Scientist: The target is bacterial phosphoribosylglycinamide formyltransferase: MSEQQIERVRRLCLALPETSEKLSHGEPTFFVVKKVFVMFANNHHDDGRIAVWLPVPPGAQPALIASSPEAYFRPPYVGHRGWVGIELGRISDDDLNYHIQVAWELIAPKRLLARRDNLP

The starting minibinder is: GEKEAKKLFYLFLDFMKKNEPKALEQFLEDGWNLLGPYEDDKEEEFKYSKEEHVQKVLDQLEKIGGEQAYELAAYSQKKANKKFQKFLKKEGLQ

Predicted complex (target, then binder):
Amino acid sequence: MSEQQIERVRRLCLALPETSEKLSHGEPTFFVVKKVFVMFANNHHDDGRIAVWLPVPPGAQPALIASSPEAYFRPPYVGHRGWVGIELGRISDDDLNYHIQVAWELIAPKRLLARRDNLP
Amino acid sequence: GEKEAKKLFYLFLDFMKKNEPKALEQFLEDGWNLLGPYEDDKEEEFKYSKEEHVQKVLDQLEKIGGEQAYELAAYSQKKANKKFQKFLKKEGLQ
């Protein structure tokens, strides 16, 4: 269950330019260059969730939670920065990929955004 | 409460500084990568000194409160936290 979800997340994150994975704060974590853009959170503090935490555009966190509270939540530690948590068993691959791509765009250095013609 | 949680967090940081300095260094580096500014800070000279990096991480941790700051550090550095818990029991601080 959780192994399928981390593989799903890994595939989507590592398809993006200059990304890497390592353990950070005890969780599998994905970086663009040296900055985190996705953090995998498996049953963090016994919350029963298999989730990712990732940044979203300003204002989107409360809107996503209000529209689909079964899938989106305010994560610990980074929620004050406007990040959102996503329950991986309650989101389609297309929607997850969209969020991961937007998170990459929000965090990536400007030089990578200028070379975005290498993305679909 | 928050006062006690904040004291515990800084006690753990101090414990790591004295007894597990590599764990503290890793925790602060990971914190910069997660909580630091989004802009590209890789310009030639590095905009911030090491002390400024640390302070920016601590400022973000202050925003989430002492309980979550300690939880993040303990989760990030489980081995150091195990030693810290033994230290607390040995000193009667718990």

Colleague: All the structures and binding outcomes here are computed predictions, with no experiment behind them.

Scientist: Tell me whether the binder mutation Leu34→Phe affects binding to the target.

Colleague: It seems to: predicted binding weakens. Leu34, on the binder's second helix, nestles among the target's His25, Val36, Val78 and Trp83. Phenylalanine keeps those neighbours and also reaches Met39 and Trp53, but the binder's Phe27 loses contact with target His25. The larger ring may fit only by shifting nearby residues, so the starting design remains the baseline.

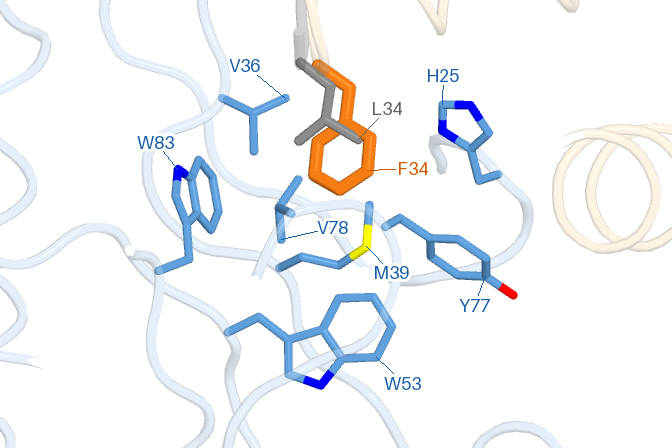
Leu34→Phe, with the old side chain gray, the new one orange, and target residues including His25, Val36 and Trp83 blue. Throughout, dashed lines are the polar contacts of just the one model drawn; the text goes by what most predictions agree on, which may be fewer bonds.

Scientist: Does binding get worse or better with Gly31→Asn?

Colleague: Much worse, the predictions say. Gly31, also on the second helix, only grazes the target's His25, and the mutant has no reliable bound arrangement. Asparagine may be too bulky for such a close approach.

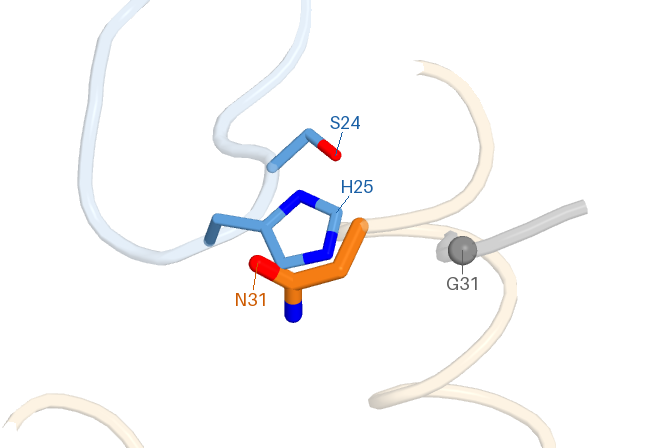
Gly31→Asn laid onto the baseline pose, beside target Ser24 and His25.

Scientist: I need a binder at least as good as the baseline. Does Ser76→Tyr clear that bar?

Colleague: No, it is predicted to fall far short. Ser76, on the binder's fourth helix, rests against target His25. With tyrosine the binder cannot be placed with confidence, which suggests there is too little room for a ring.

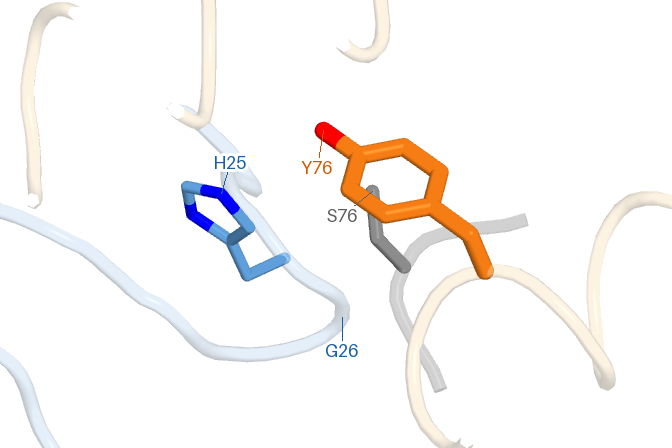
Ser76→Tyr overlaid on the baseline pose, near target His25 and Gly26.

Scientist: Tell me whether Leu34→Lys affects binding.

Colleague: It seems to: modelled binding weakens sharply. Leucine occupies a largely hydrophobic pocket in the target, and no convincing complex emerges with lysine. Burying a charge among valines and a tryptophan is probably too costly.

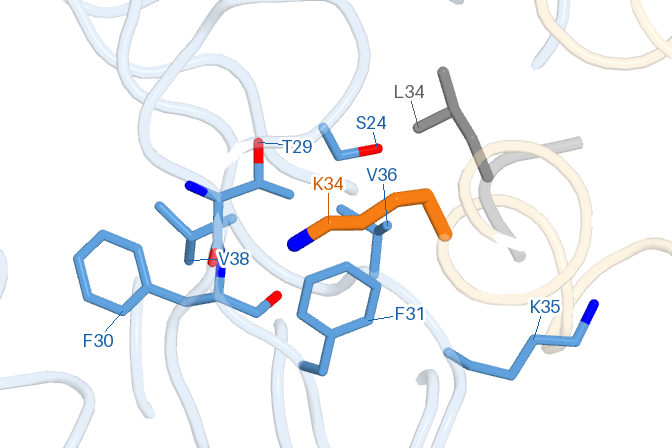
Leu34→Lys laid onto the baseline pose, with target residues including Phe31, Lys35 and Val36.

Scientist: Is binding worse or better with Glu71→Tyr?

Colleague: Far worse, by prediction. Glu71, on the binder's fourth helix, lies against target His45. The mutant's placement is uncertain, so I can only infer that the added bulk, the lost negative charge, or both are responsible.

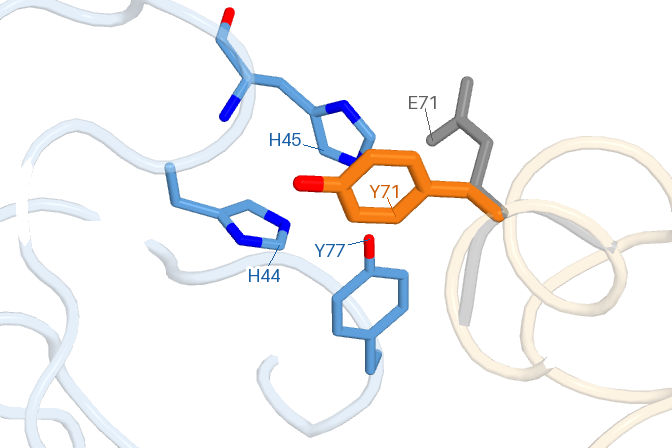
Glu71→Tyr superimposed on the baseline pose, near target His44, His45 and Tyr77.

Scientist: Does Tyr75→Lys at least match the baseline?

Colleague: No, its predicted binding falls short. From the fourth helix, Tyr75 spreads across the target's His25, Gly26, Glu27 and His44, and hydrogen-bonds to Glu27. Lysine could in principle pair with that glutamate, but it yields no dependable pose. A flexible chain seems a poor substitute for the broad ring.

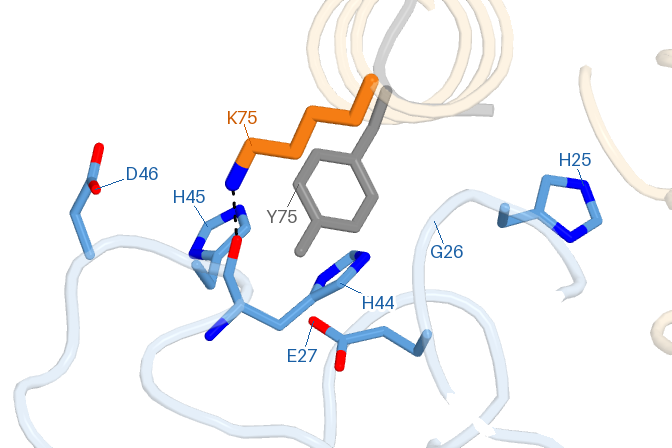
Tyr75→Lys, with target residues including His25, Glu27 and His44.

Scientist: Tell me whether Glu71→Asn makes a difference.

Colleague: It seems to: computed binding weakens. Glutamate touches target His45, whereas the asparagine mutant has no trustworthy placement from which to read contacts. Since a small neutral residue also does poorly, the negative charge may matter here.

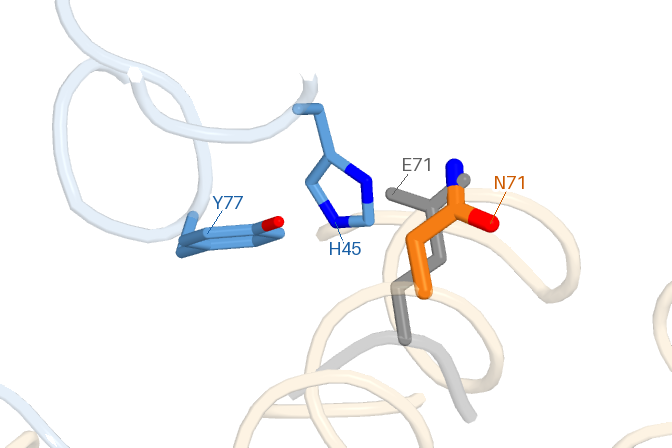
Glu71→Asn beside target His45 and Tyr77.

Scientist: Can you tell me whether binding gets worse or better with Phe27→Asp?

Colleague: It is expected to get much worse. Phe27, on the second helix, is one of several binder residues enclosing target His25. With aspartate, the binding mode is unresolved. A short, charged side chain probably cannot cover the histidine as an aromatic ring does.

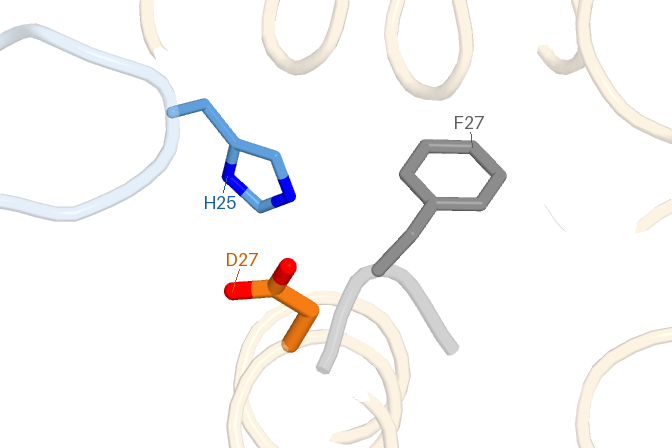
Phe27→Asp next to target His25.

Scientist: I need something no weaker than the baseline. Does Leu35→Asp qualify?

Colleague: No, it falls far below in the predictions. Leu35, at the end of the second helix, hydrogen-bonds to target Arg81 through its backbone, and the mutant has no credible bound position. Aspartate has the same backbone, so the contacts don't explain the loss. A nearby arginine evidently does not guarantee that an acid helps.

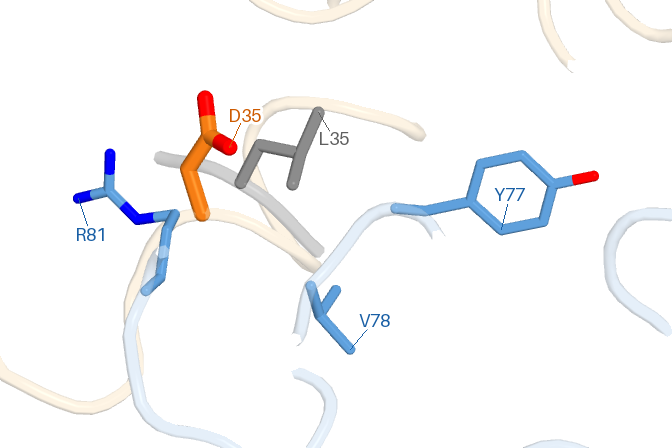
Leu35→Asp with target Tyr77, Val78 and Arg81.

Scientist: Tell me whether Glu71→Asp affects binding.

Colleague: It seems to: predicted binding improves. Glutamate only rests against target His45, while aspartate touches both His45 and Tyr77 and hydrogen-bonds to each. Shortening the side chain by one carbon keeps the charge and apparently puts the carboxylate where both partners can reach it. This mutant becomes the baseline.

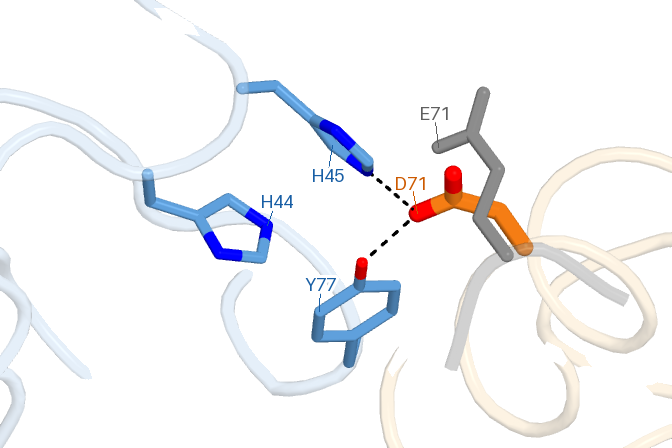
Glu71→Asp among target His44, His45 and Tyr77.

Scientist: Does adding Gln68→Glu make binding worse or better?

Colleague: Most likely neither, as modelled. Gln68, on the fourth helix, leans on target Tyr77 and hydrogen-bonds to its backbone. Glutamate retains a hydrogen bond there but loses the packing, and binder Phe27 slips away from target His25. Those losses appear to cost little, but with no gain the baseline keeps glutamine.

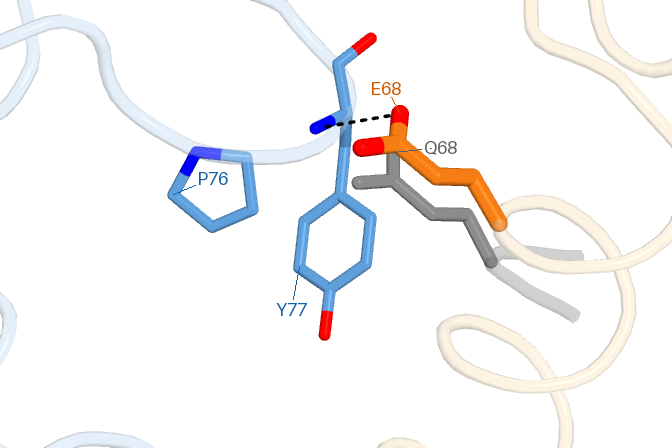
Gln68→Glu beside target Pro76 and Tyr77.

Scientist: Is the Leu72→Glu mutant at least as good as the baseline?

Colleague: No, its expected binding is far weaker. Leu72, on the fourth helix, touches both His25 and Tyr77 of the target. Glutamate leaves the complex poorly defined, plausibly because a carboxylate would have to shed its water to enter a spot suited to nonpolar packing.

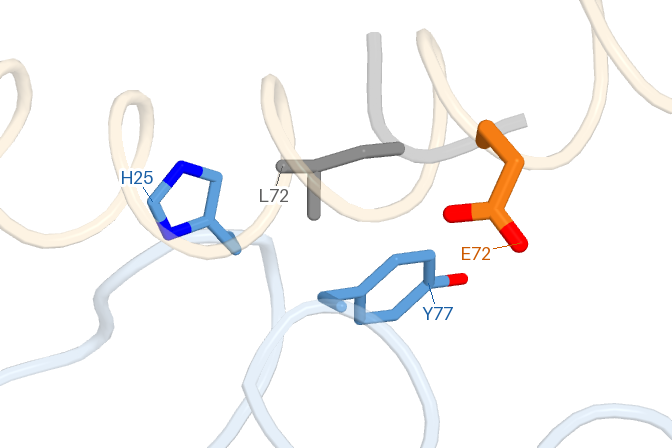
Leu72→Glu laid onto the baseline pose, with target His25 and Tyr77.

Scientist: Tell me whether Tyr75→Asn changes binding.

Colleague: It seems to: modelled binding weakens. Asparagine hydrogen-bonds to target His45, but gives up tyrosine's hydrogen bond to Glu27 and its packing against Glu27 and His44. Elsewhere, binder Glu44 meets target Pro109, while binder Glu45 loses a salt bridge to target Lys34. The new contacts apparently fail to make up for the old.

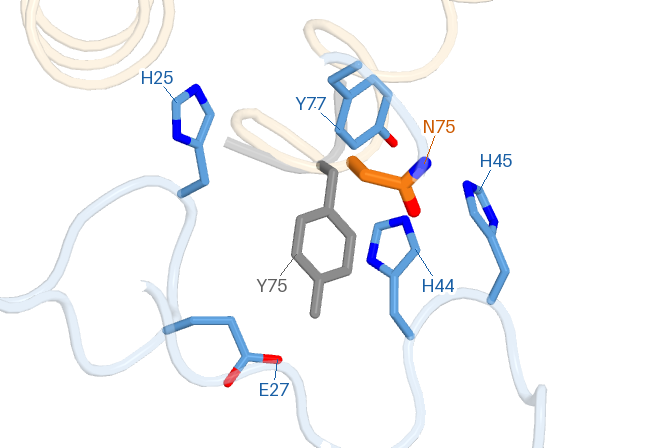
Tyr75→Asn, with target residues including Glu27, His44 and His45.

Scientist: Does binding get worse or better with Ile64→Met?

Colleague: Better, according to the predictions. At this position on the binder's third helix, both side chains lie against target Tyr77 and His80. Binder Asn33 gains contact with target Lys34, and binder Tyr75 with target Gly26, while binder Asp30 leaves target Ser24. The contacts don't settle the cause, though unbranched methionine may conform better to the two rings. Met64 joins Asp71 in the baseline.

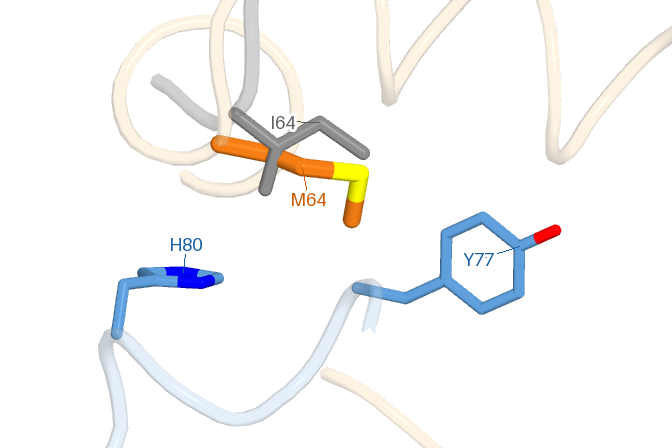
Ile64→Met beside target Tyr77 and His80.

Scientist: I need to at least equal that baseline. Does Tyr75→Arg clear the bar?

Colleague: No, it is predicted to miss by a wide margin. Tyrosine here touches the target's His25, Gly26, Glu27, His44 and His45, but arginine retains only His44 and lacks the hydrogen bond to Glu27. The binder's Glu45, Met64 and Asp71 also lose, respectively, the salt bridge to target Lys34 and packing against target His80 and Tyr77. The ring may therefore help seat the whole binder.

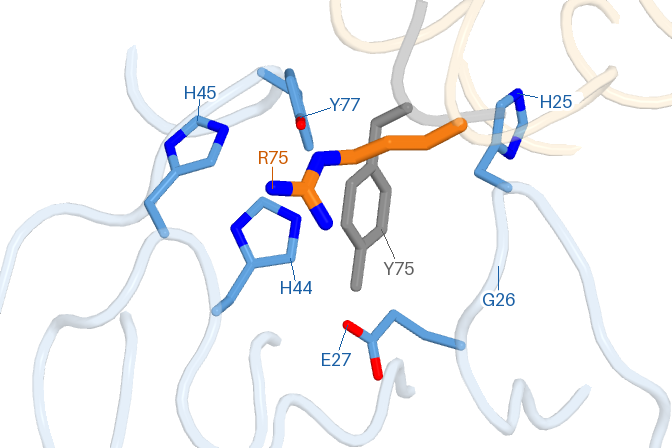
Tyr75→Arg, with target residues including His25, Glu27, His44 and His45.

Scientist: Tell me whether Gly31→Ser affects binding.

Colleague: It seems to: computed binding improves. Where glycine hardly reaches target His25, serine hydrogen-bonds to it. Binder Asp30 also bonds to that histidine's backbone and regains target Ser24, and binder Leu35 settles against target Arg81. In exchange, binder Leu34 and Gly36 lose their backbone hydrogen bonds to Arg81, and binder Asn33 leaves target Lys34. Serine may be small enough to offer a polar group where asparagine cannot fit. It is carried into the baseline.

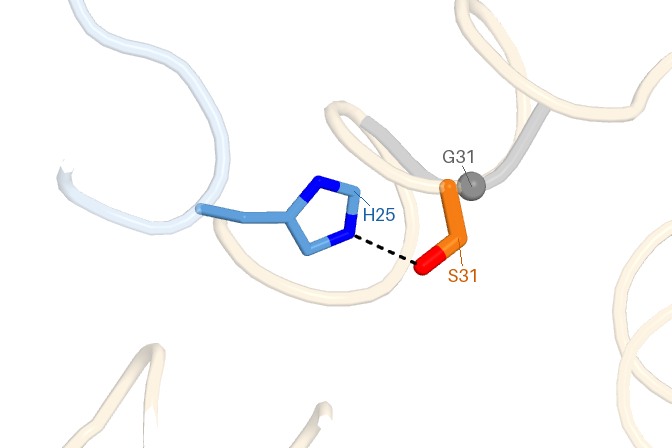
Gly31→Ser next to target His25.

Scientist: Is binding worse or better with Asp71→Tyr?

Colleague: Worse, as predicted. Aspartate fits against target His45 and Tyr77 and hydrogen-bonds to both, whereas tyrosine merely brushes them. Binder Leu34 also loses a contact with target Met39. The ring probably holds its hydroxyl too far out to replace the short acid, so Asp71 stays.

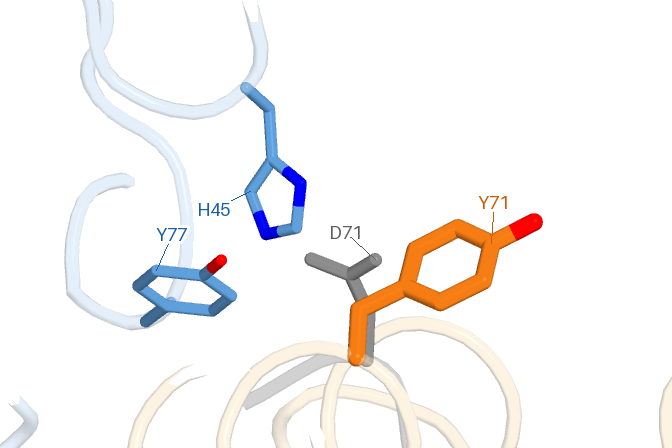
Asp71→Tyr beside target His45 and Tyr77.

Scientist: Which design comes out best overall?

Colleague: The one carrying Gly31→Ser/Ile64→Met/Glu71→Asp. Its predicted binding is far better than the starting design's, and its interface is modelled with confidence.

Its sequence is: GEKEAKKLFYLFLDFMKKNEPKALEQFLEDSWNLLGPYEDDKEEEFKYSKEEHVQKVLDQLEKMGGEQAYDLAAYSQKKANKKFQKFLKKEGLQ

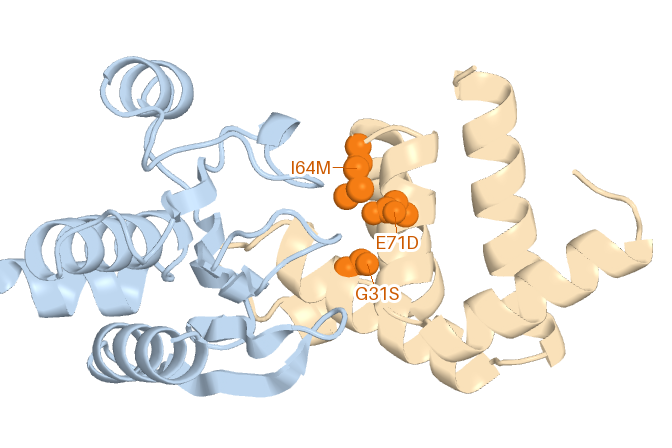
The final complex, with the target pale blue, the binder pale orange, and the Gly31→Ser/Ile64→Met/Glu71→Asp side chains as orange spheres.

Scientist: What does this target want from a binder?

Colleague: The predictions favor surrounding the target's His25 with the binder's nonpolar Phe27, Leu34 and Leu72 and its small Ser31 and Ser76, with Ser31 supplying a hydrogen bond. Leu34 also fills the pocket formed by target Val36, Met39, Val78 and Trp83, where it fares better than a larger ring.

Around that centre, they favor a short acid at binder position 71 to bridge target His45 and Tyr77, tyrosine at 75 against target Glu27 and His44, and methionine at 64 against target Tyr77 and His80. Binder position 68 accepts either glutamine or glutamate. The second helix and following loop add backbone hydrogen bonds to target Lys35, Val36 and Arg81. Binder Glu44 and Glu45 form salt bridges with target Lys35 and Lys34, though no mutant tests these directly.

The predictions argue against charges at binder positions 27, 34, 35 and 72, bulky side chains at 31 and 76, neutral replacements for the acid at 71, and trading the ring at 75 for an amide or a basic chain. Size and reach seem to count as much as chemical class, since even two acids one carbon apart fare differently.